The target is a CopY family transcriptional regulator from an unclassified Streptomyces, possibly a single domain of it: MADRTTGGAGHSRRRGRGALEAEMLGALRQASTPATVGWVQERLGGDLAYTTVMTILTRLHAKGAVVRERVGQSFQWTLISRGAP

The starting binder is an antibody Fv with a heavy and a light chain: VH: QVQLQQPGTELVNPGASLKMSCKTSGYTFTRYFMHWVKQTPGQGLEWIGAINPMEGKASYSQKFKGKATLTTDTSSSTAYMQLSSLTSEDSAVYYCARGGGSGFGYWGQGTSVTVSS VL: QIVLTQSPSSLAVSVGEKVTLSCKSSQSLFDNILNKNRLAWYQQKSGRSPKLLLHWASTRASGVPDRFTGSGSGTDFTLTISSVKAEDLAVYYCQQSATTPRTFGGGTKLEIK

Computed backbone of the complex, before any changes:
């Protein structure tokens, strides 16, 4: 049952939604101020679309992991688990 | 197919302002930052700034604050950079580039700006 | 801001030779959330716009031949061309995205004998 990768095939893993979600939570933990979608997009890199980041943040919000506040035409996001008393 | 189209050359007078375009196609304009880069023989490549078309926010390198202004027109999928108070030091090639945070995968062909003395 | 120092400033090699280009950063480019280094490499041929070769220090961009490899971590990075072709005549730039403003190295000019 061992998962075998040939020696000639480099491992290039596309980030799945779960990996992106974990990275996003890590980035939000380190943010000193509420983060914009654009800030998260820049931090995660990898040519991510704005809508992909928005979708994941919206899912995290639905799960209760983050809060959001509308500022102009965008949202600012903060991690709940860091701020929960 | 992602394309960033820039005018090839601009000849301008000292003291004038120049607004140059970067017309995009082949992707959803508002989903990605647009970056601007200056290239001169003596200074190499310099990041000017970036604009997020979805949020309408621009950020600038300190050197270019007051010199460059970044805007977008989402209805035409076009990014703009305005350079003010032109001098011979502004003579350069200016690129727009679509970034994803880790590197710029798509570049315009560049606008060669010559400020006549 | 982060300063990137590339060396050598220029070199000339024959087709088929191995080339190693250096980019050194004044500060670490390692991102401990992503476990990746925020460094990119570009190739620019005369009269053309830059072309992304590598990002995350070692990940090849789409369509880039496997003779181009990137290595290094933290502050010291290397672009290697394992067997140079005539078409590799260009200036090579590194770029960091760890801090704003993004900055580029001064470039290395590769000439083919």
């Amino acid at each position: 049952m061992a998962d075998r990768t040939t020696g000639g095939a480099g491992h290039s893993r596309r980030r799945g939604r779960g990996a992106l979600e974990a990275e996003m939570l890590g980035a939000l933990r380190q943010a000193s101020t509420p983060a914009t979608v654009g800030w998260v997009q820049e931090r995660l890199g990898g040519d991510l679309a704005y809508t992909t980041v928005m979708t994941i943040l919206t899912r995290l919000h639905a799960k209760g992991a983050v809060v959001r506040e509308r500022v102009g035409q965008s949202f600012q996001w903060t991690l709940i688990s860091r701020g929960a008393p | 197919q992602v394309q960033l189209q820039q005018p090839g050359t601009e000849l301008v007078n000292p003291g004038a302002s120049l607004k140059m375009s970067c017309k995009t196609s082949g992707y959803t304009f508002t989903r990605y930052f647009m970056h601007w880069v200056k290239q001169t023989p003596g200074q190499g490549l310099e990041w000017i700034g970036a604009i997020n078309p979805m949020e309408g926010k621009a950020s600038y390198s300190q050197k270019f604050k007051g010199k460059a202004t970044l805007t977008t027109d989402t209805s035409s999928s076009t990014a703009y950079m305005q350079l003010s108070s032109l001098t011979s030091e502004d003579s350069a090639v200016y690129y727009c580039a679509r970034g994803g945070g880790s590197g710029f995968g798509y570049w315009g062909q560049g606008t060669s700006v010559t400020v006549s003395s | 801001q982060i300063v990137l120092t590339q060396s050598p400033s220029s070199l000339a090699v024959s087709v088929g030779e191995k080339v190693t280009l250096s980019c050194k950063s004044s500060q670490s480019l390692f991102d401990n959330i992503l476990n990746k280094n925020r460094l990119a490499w570009y190739q620019q041929k005369s009269g053309r716009s830059p072309k992304l070769l590598l990002h995350w220090a070692s990940t090849r961009a789409s369509g880039v031949p496997d003779r181009f490899t990137g290595s290094g971590s933290g502050t010291d990075f290397t672009l290697t061309i394992s067997s140079v072709k005539a078409e590799d005549l260009a200036v090579y730039y590194c770029q960091q995205s760890a801090t704003t403003p993004r900055t580029f190295g001064g470039g290395t000019k590769l000439e083919i004998k």

Residues are numbered sequentially along each chain, not by an antibody scheme. Nothing here is measured: every structure and outcome is a computed prediction.

The site covers helical stretches of the target around E23 to Q30 and V37 to L44, a loop from G45 to A49, and the helical Y50 and T51. The heavy chain lies across target G38 to T51, with heavy R98 salt-bridged to target D47. The light chain reaches from target E23 to G45, with light D31 salt-bridged to target R43. Each trial edits the working design, the best one so far.

Trial 1 makes heavy F33Q, and the predicted effect is unfavorable. The CDR-H1 phenylalanine rests against target G38, Q41 and E42. Glutamine trades much of that packing for hydrogen bonds to target E42 and the G38 backbone, while heavy E55 loses its own bond to that backbone. In these surroundings, the new bonds apparently do not repay the losses.

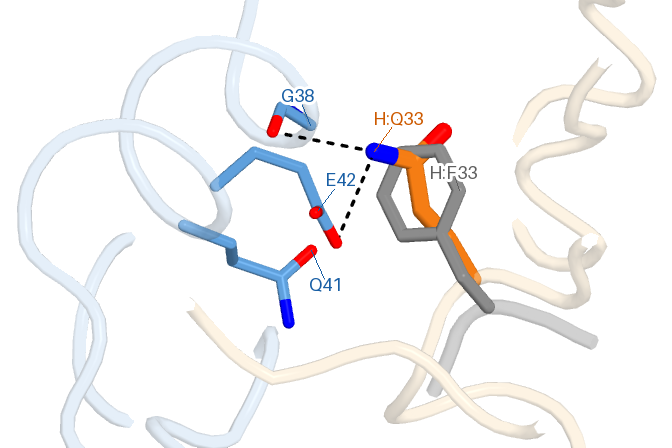
Heavy F33Q near target G38, Q41 and E42, with the old side chain gray, the new one orange and target residues blue. The close-ups each come from a single predicted structure, whose polar contacts are dashed; only those that persist from model to model count as bonds in the text.

Trial 2 tries heavy N52V, and honestly, the mutant looks like a step backward in the prediction. The CDR-H2 asparagine only grazes target G38, Q41 and Y50. With valine, the complex cannot be placed reliably, so there are no new contacts to explain the drop.

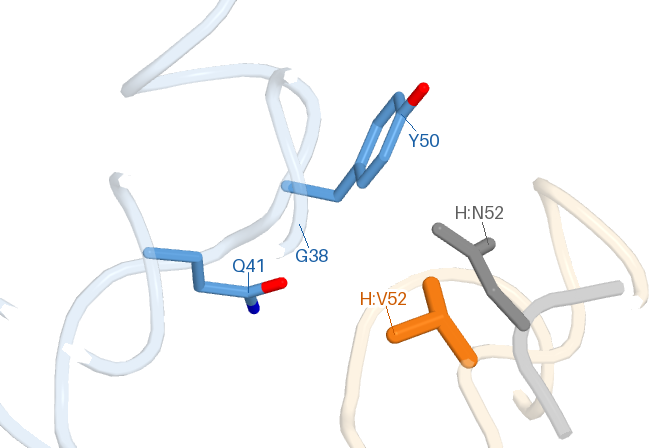
Heavy N52V near target G38, Q41 and Y50.

Trial 3 makes light R102Y, and the computed verdict is improved binding. In CDR-L3, a salt bridge to target E42 becomes a hydrogen bond to the same residue. The contacts alone do not explain the gain, but they suggest that this glutamate can do with a neutral donor here. Light Y102 joins the working design.

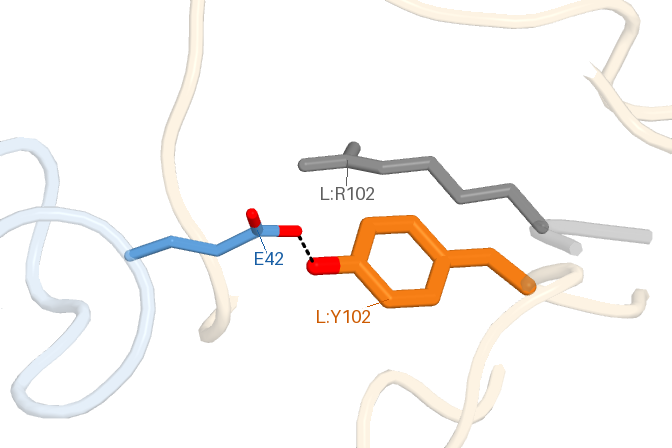
Light R102Y beside target E42.

In trial 4, swapping in heavy F33R and heavy S102H is predicted to leave a much weaker binder. Arginine forms a salt bridge with target E42 but gives up the packing on Q41. Histidine, in CDR-H3, keeps serine's bond to the target G46 backbone and presses against G46 and D47. Elsewhere, heavy E55 again loses its bond to target G38. Either edit could be responsible, and an added salt bridge evidently guarantees nothing.

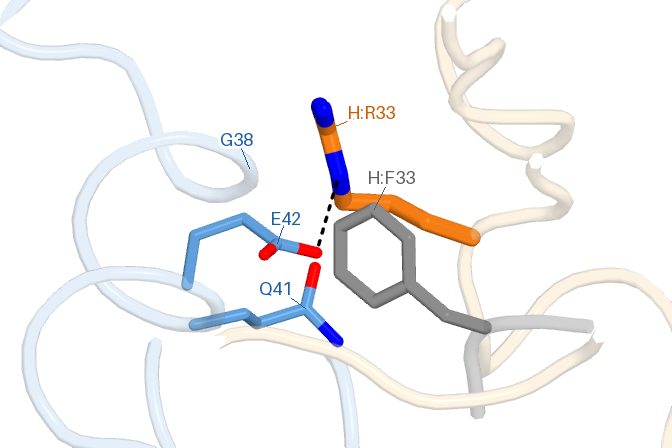
Heavy F33R near target G38, Q41 and E42.

Trial 5 pairs heavy M54A with light L34H, and the modelled effect is strongly unfavorable. Heavy M54 in CDR-H2 lies against target Y50, and light L34 in CDR-L1 against target E23 and L44. The variant yields no trustworthy pose. Shortening one greasy side chain and making the other polar plausibly weakens both patches, though their shares cannot be separated.

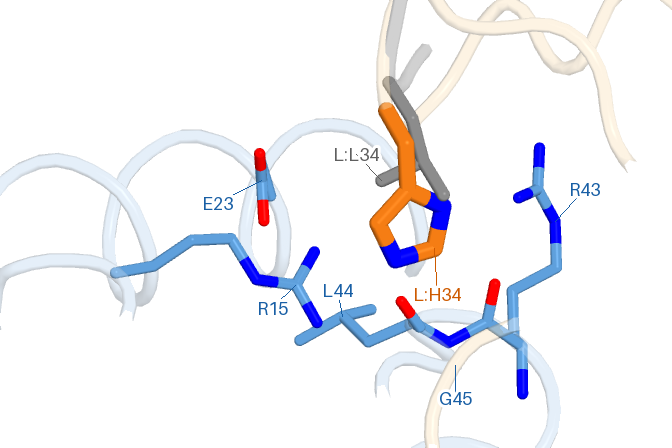
Light L34H laid onto the earlier design's pose, near target R15, E23, R43, L44 and G45.

Trial 6 combines heavy G105A and light L34I, and the mutant looks like a long step backward in the prediction. Again the binder finds no dependable placement. Isoleucine is as hydrophobic as leucine but branches closer to the backbone, so shape may matter beside target L44. However, heavy G105 has no steady target contact, and alanine there could instead be disturbing the conformation of CDR-H3.

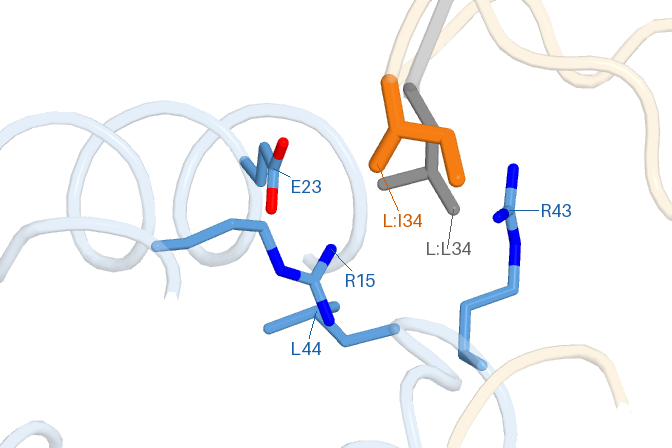
Light L34I laid onto the earlier design's pose, near target R15, E23, R43 and L44.

Trial 7 makes heavy R31D, and the predicted verdict is improved binding. This CDR-H1 position keeps its backbone bonds to target Q41 and Y50 and its packing on A49 and T51. Aspartate adds hydrogen bonds to both the backbone and the side chain of target T51, and heavy G100 gains backbone bonds to target G46 and D47. A short carboxylate suits the exposed amide groups at the start of a helix, which probably helps here. Heavy D31 is carried forward alongside light Y102.

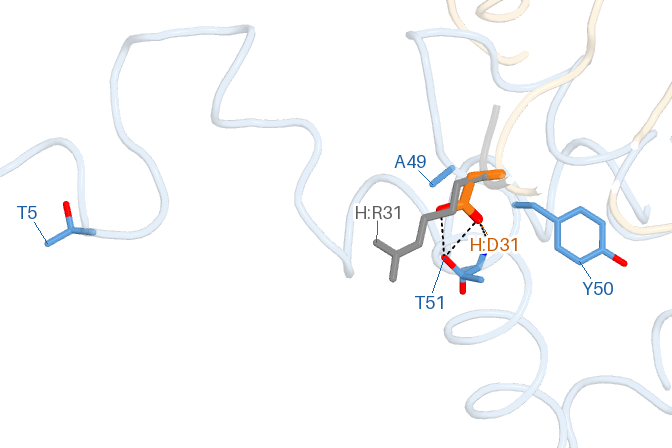
Heavy R31D near target T5, A49, Y50 and T51.

In trial 8, swapping in heavy N52V and heavy G101S is expected to leave about an equally good binder. Valine now settles against target Y50. Serine bonds to target E42 and G45, which the CDR-H3 glycine only brushed. Against that, the salt bridge from heavy R98 to target D47 disappears, along with some CDR-H1 packing. Gains and losses seem to cancel, and the working design stays as it is.

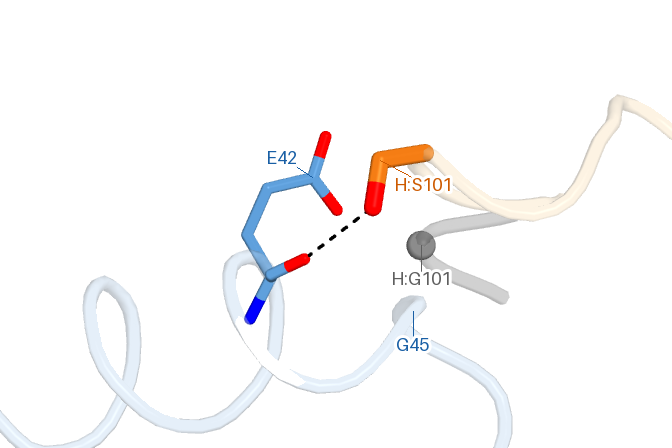
Heavy G101S near target E42 and G45.

Trial 9 brings heavy S102Q with light W56L, and the computed effect is strongly unfavorable. Serine bonds to the target G46 backbone, and the CDR-L2 tryptophan covers target G45. After the edits the binder shifts: glutamine lies against target V67, leucine has no steady partner, and heavy G100 loses its backbone bonds. A glycine-rich target loop invites close approach, which either a longer side chain or the loss of a flat ring could spoil.

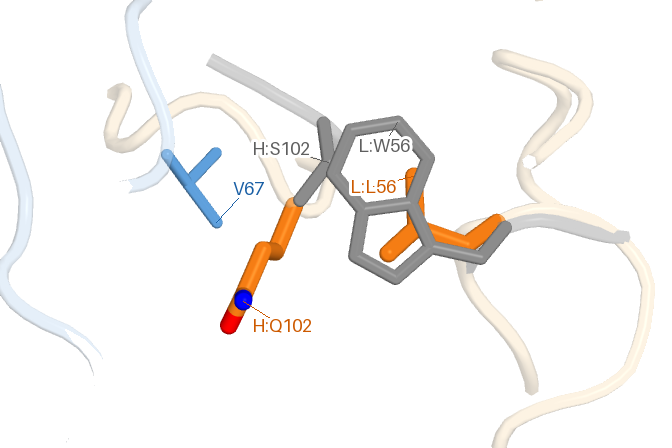
Heavy S102Q and light W56L with target V67, the old binder laid onto the new pose.

Trial 10 tries light I33Y, and honestly, the modelled mutant looks like a step backward. The CDR-L1 isoleucine nestles among target E23, G26, A27, Q30 and R43. Tyrosine keeps G26 and Q30 and reaches R29, but leaves the others. Hydrogen bonds rearrange elsewhere, with heavy G100 losing its hold on the target loop. The ring seems to fit this hollow less well than a compact aliphatic group.

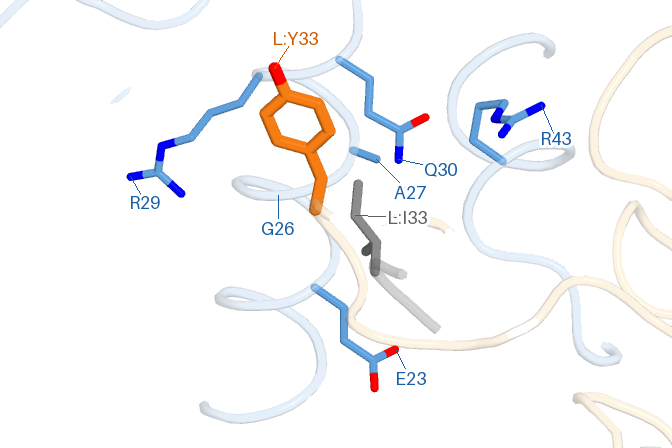
Light I33Y near target E23, G26, A27, R29, Q30 and R43.

Trial 11 makes heavy G101P, and the predicted verdict is sharply reduced binding. The pose moves, carrying this position from target E42 and G45 to V67 and T78, and heavy G100 and S102 lose their bonds to the target loop. Serine was tolerated here in trial 8, so the likely problem is proline's rigid backbone and missing amide hydrogen.

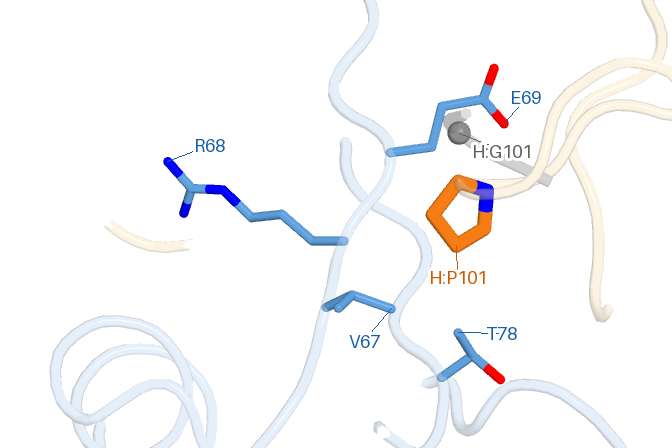
Heavy G101P with target V67, R68, E69 and T78, the old binder laid onto the new pose.

In trial 12, swapping in heavy G100D and heavy S102E is predicted to leave a far weaker binder. The original residues bond to the backbone of the target loop at G46 and D47; the variant gives no credible pose. Both edits add bulk and negative charge near target D47, so crowding and repulsion are reasonable suspects.

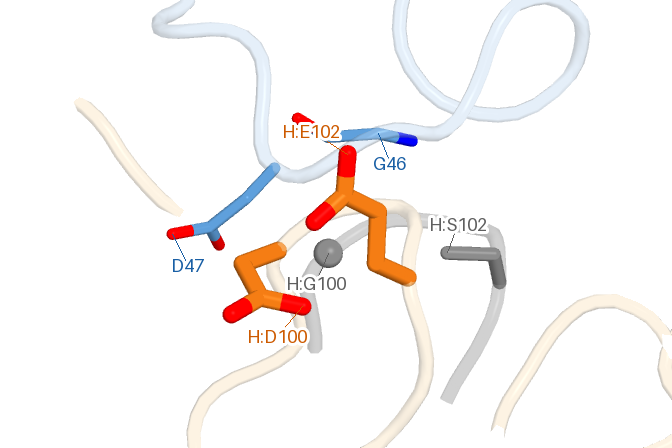
Heavy G100D and S102E laid onto the earlier design's pose, near target G46 and D47.

Trial 13 makes light R38Y, and the modelled effect is strongly unfavorable. This CDR-L1 arginine sits close to target R43, a like charge, but also bonds to the backbone of target E42 and R43. Tyrosine makes no lasting contact, the pose shifts, and heavy R98 loses its salt bridge. Arginine is well suited to the free carbonyls at the end of a helix, and that anchoring seems to outweigh any repulsion.

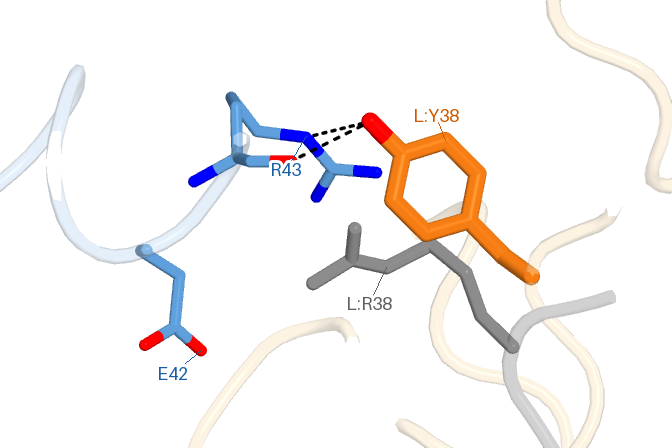
Light R38Y near target E42 and R43.

Trial 14 combines heavy F33Q and heavy N52V, and the mutant looks like an improvement in the prediction. Glutamine replaces the ring's packing with hydrogen bonds to target Q41 and the G38 backbone, while valine fits against target G38 and Y50. Heavy E55 keeps its bond to target G38, and light Y102 now also leans on target E42. Each edit lost on its own, so valine may supply packing that glutamine gives up. But those trials preceded heavy D31 and light Y102, so the changed background could matter too. Both edits enter the working design.

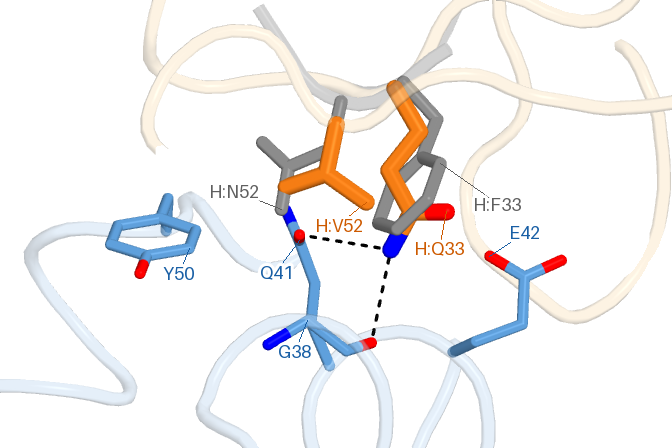
Heavy F33Q and N52V near target G38, Q41, E42 and Y50.

Trial 15 pairs heavy Y32V with heavy G99D, and the computed verdict is greatly reduced binding. The CDR-H1 tyrosine lies against target D47 and A49, and the CDR-H3 glycine just skims D47. No reliable pose emerges for the variant. Losing the ring and placing an acid beside target D47 could each be costly.

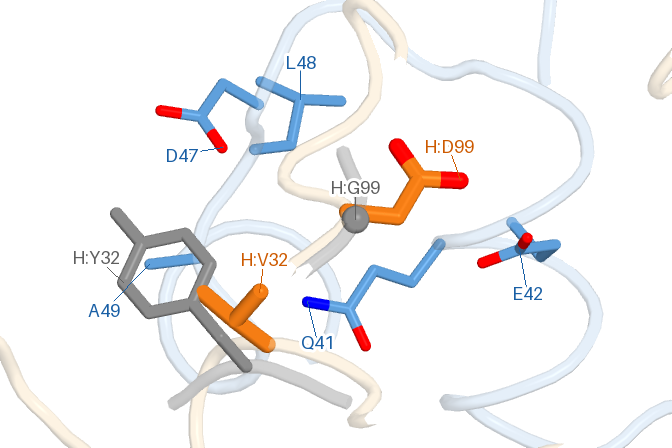
Heavy Y32V and G99D laid onto the earlier design's pose, near target Q41, E42, D47, L48 and A49.

The best design overall comes from trial 14 and carries heavy R31D, F33Q and N52V with light R102Y. Its modelled interface is confident, and it is predicted to bind far better than the start: VH: QVQLQQPGTELVNPGASLKMSCKTSGYTFTDYQMHWVKQTPGQGLEWIGAIVPMEGKASYSQKFKGKATLTTDTSSSTAYMQLSSLTSEDSAVYYCARGGGSGFGYWGQGTSVTVSS VL: QIVLTQSPSSLAVSVGEKVTLSCKSSQSLFDNILNKNRLAWYQQKSGRSPKLLLHWASTRASGVPDRFTGSGSGTDFTLTISSVKAEDLAVYYCQQSATTPYTFGGGTKLEIK

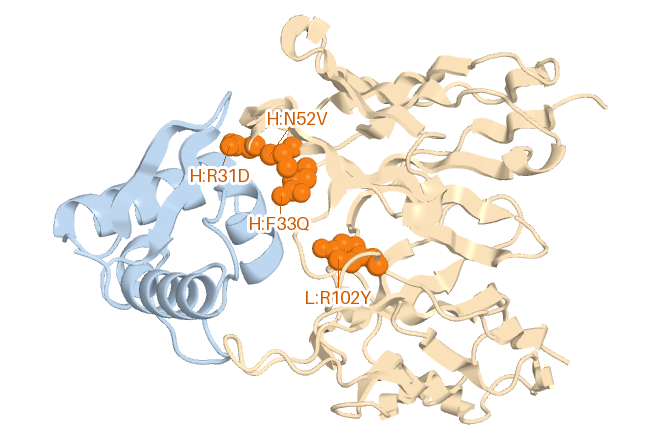
The whole final complex, with the target pale blue, the binder pale orange and the side chains that differ from the start as orange spheres.

Against this target, the predictions favor side chains that satisfy exposed backbone groups: aspartate at heavy 31 for target Y50 and T51, and arginine at light 38 for target E42 and R43. They favor glutamine at heavy 33 together with valine at heavy 52 around target G38, tyrosine at light 102 for target E42, and a compact hydrophobe at light 33. The best design also retains the salt bridges from heavy R98 and light D31, the hydrogen bonds of heavy E55, and the packing of heavy Y32, heavy M54, light L34 and light W56, though none is tested alone.

Near the target's G45 to D47 loop, the predictions favor a small, flexible CDR-H3, so avoid proline at heavy 101 and be wary of added bulk or acidic side chains nearby. They also argue against tyrosine at light 33 or light 38, and against making either the heavy 33 or the heavy 52 edit without checking its partner.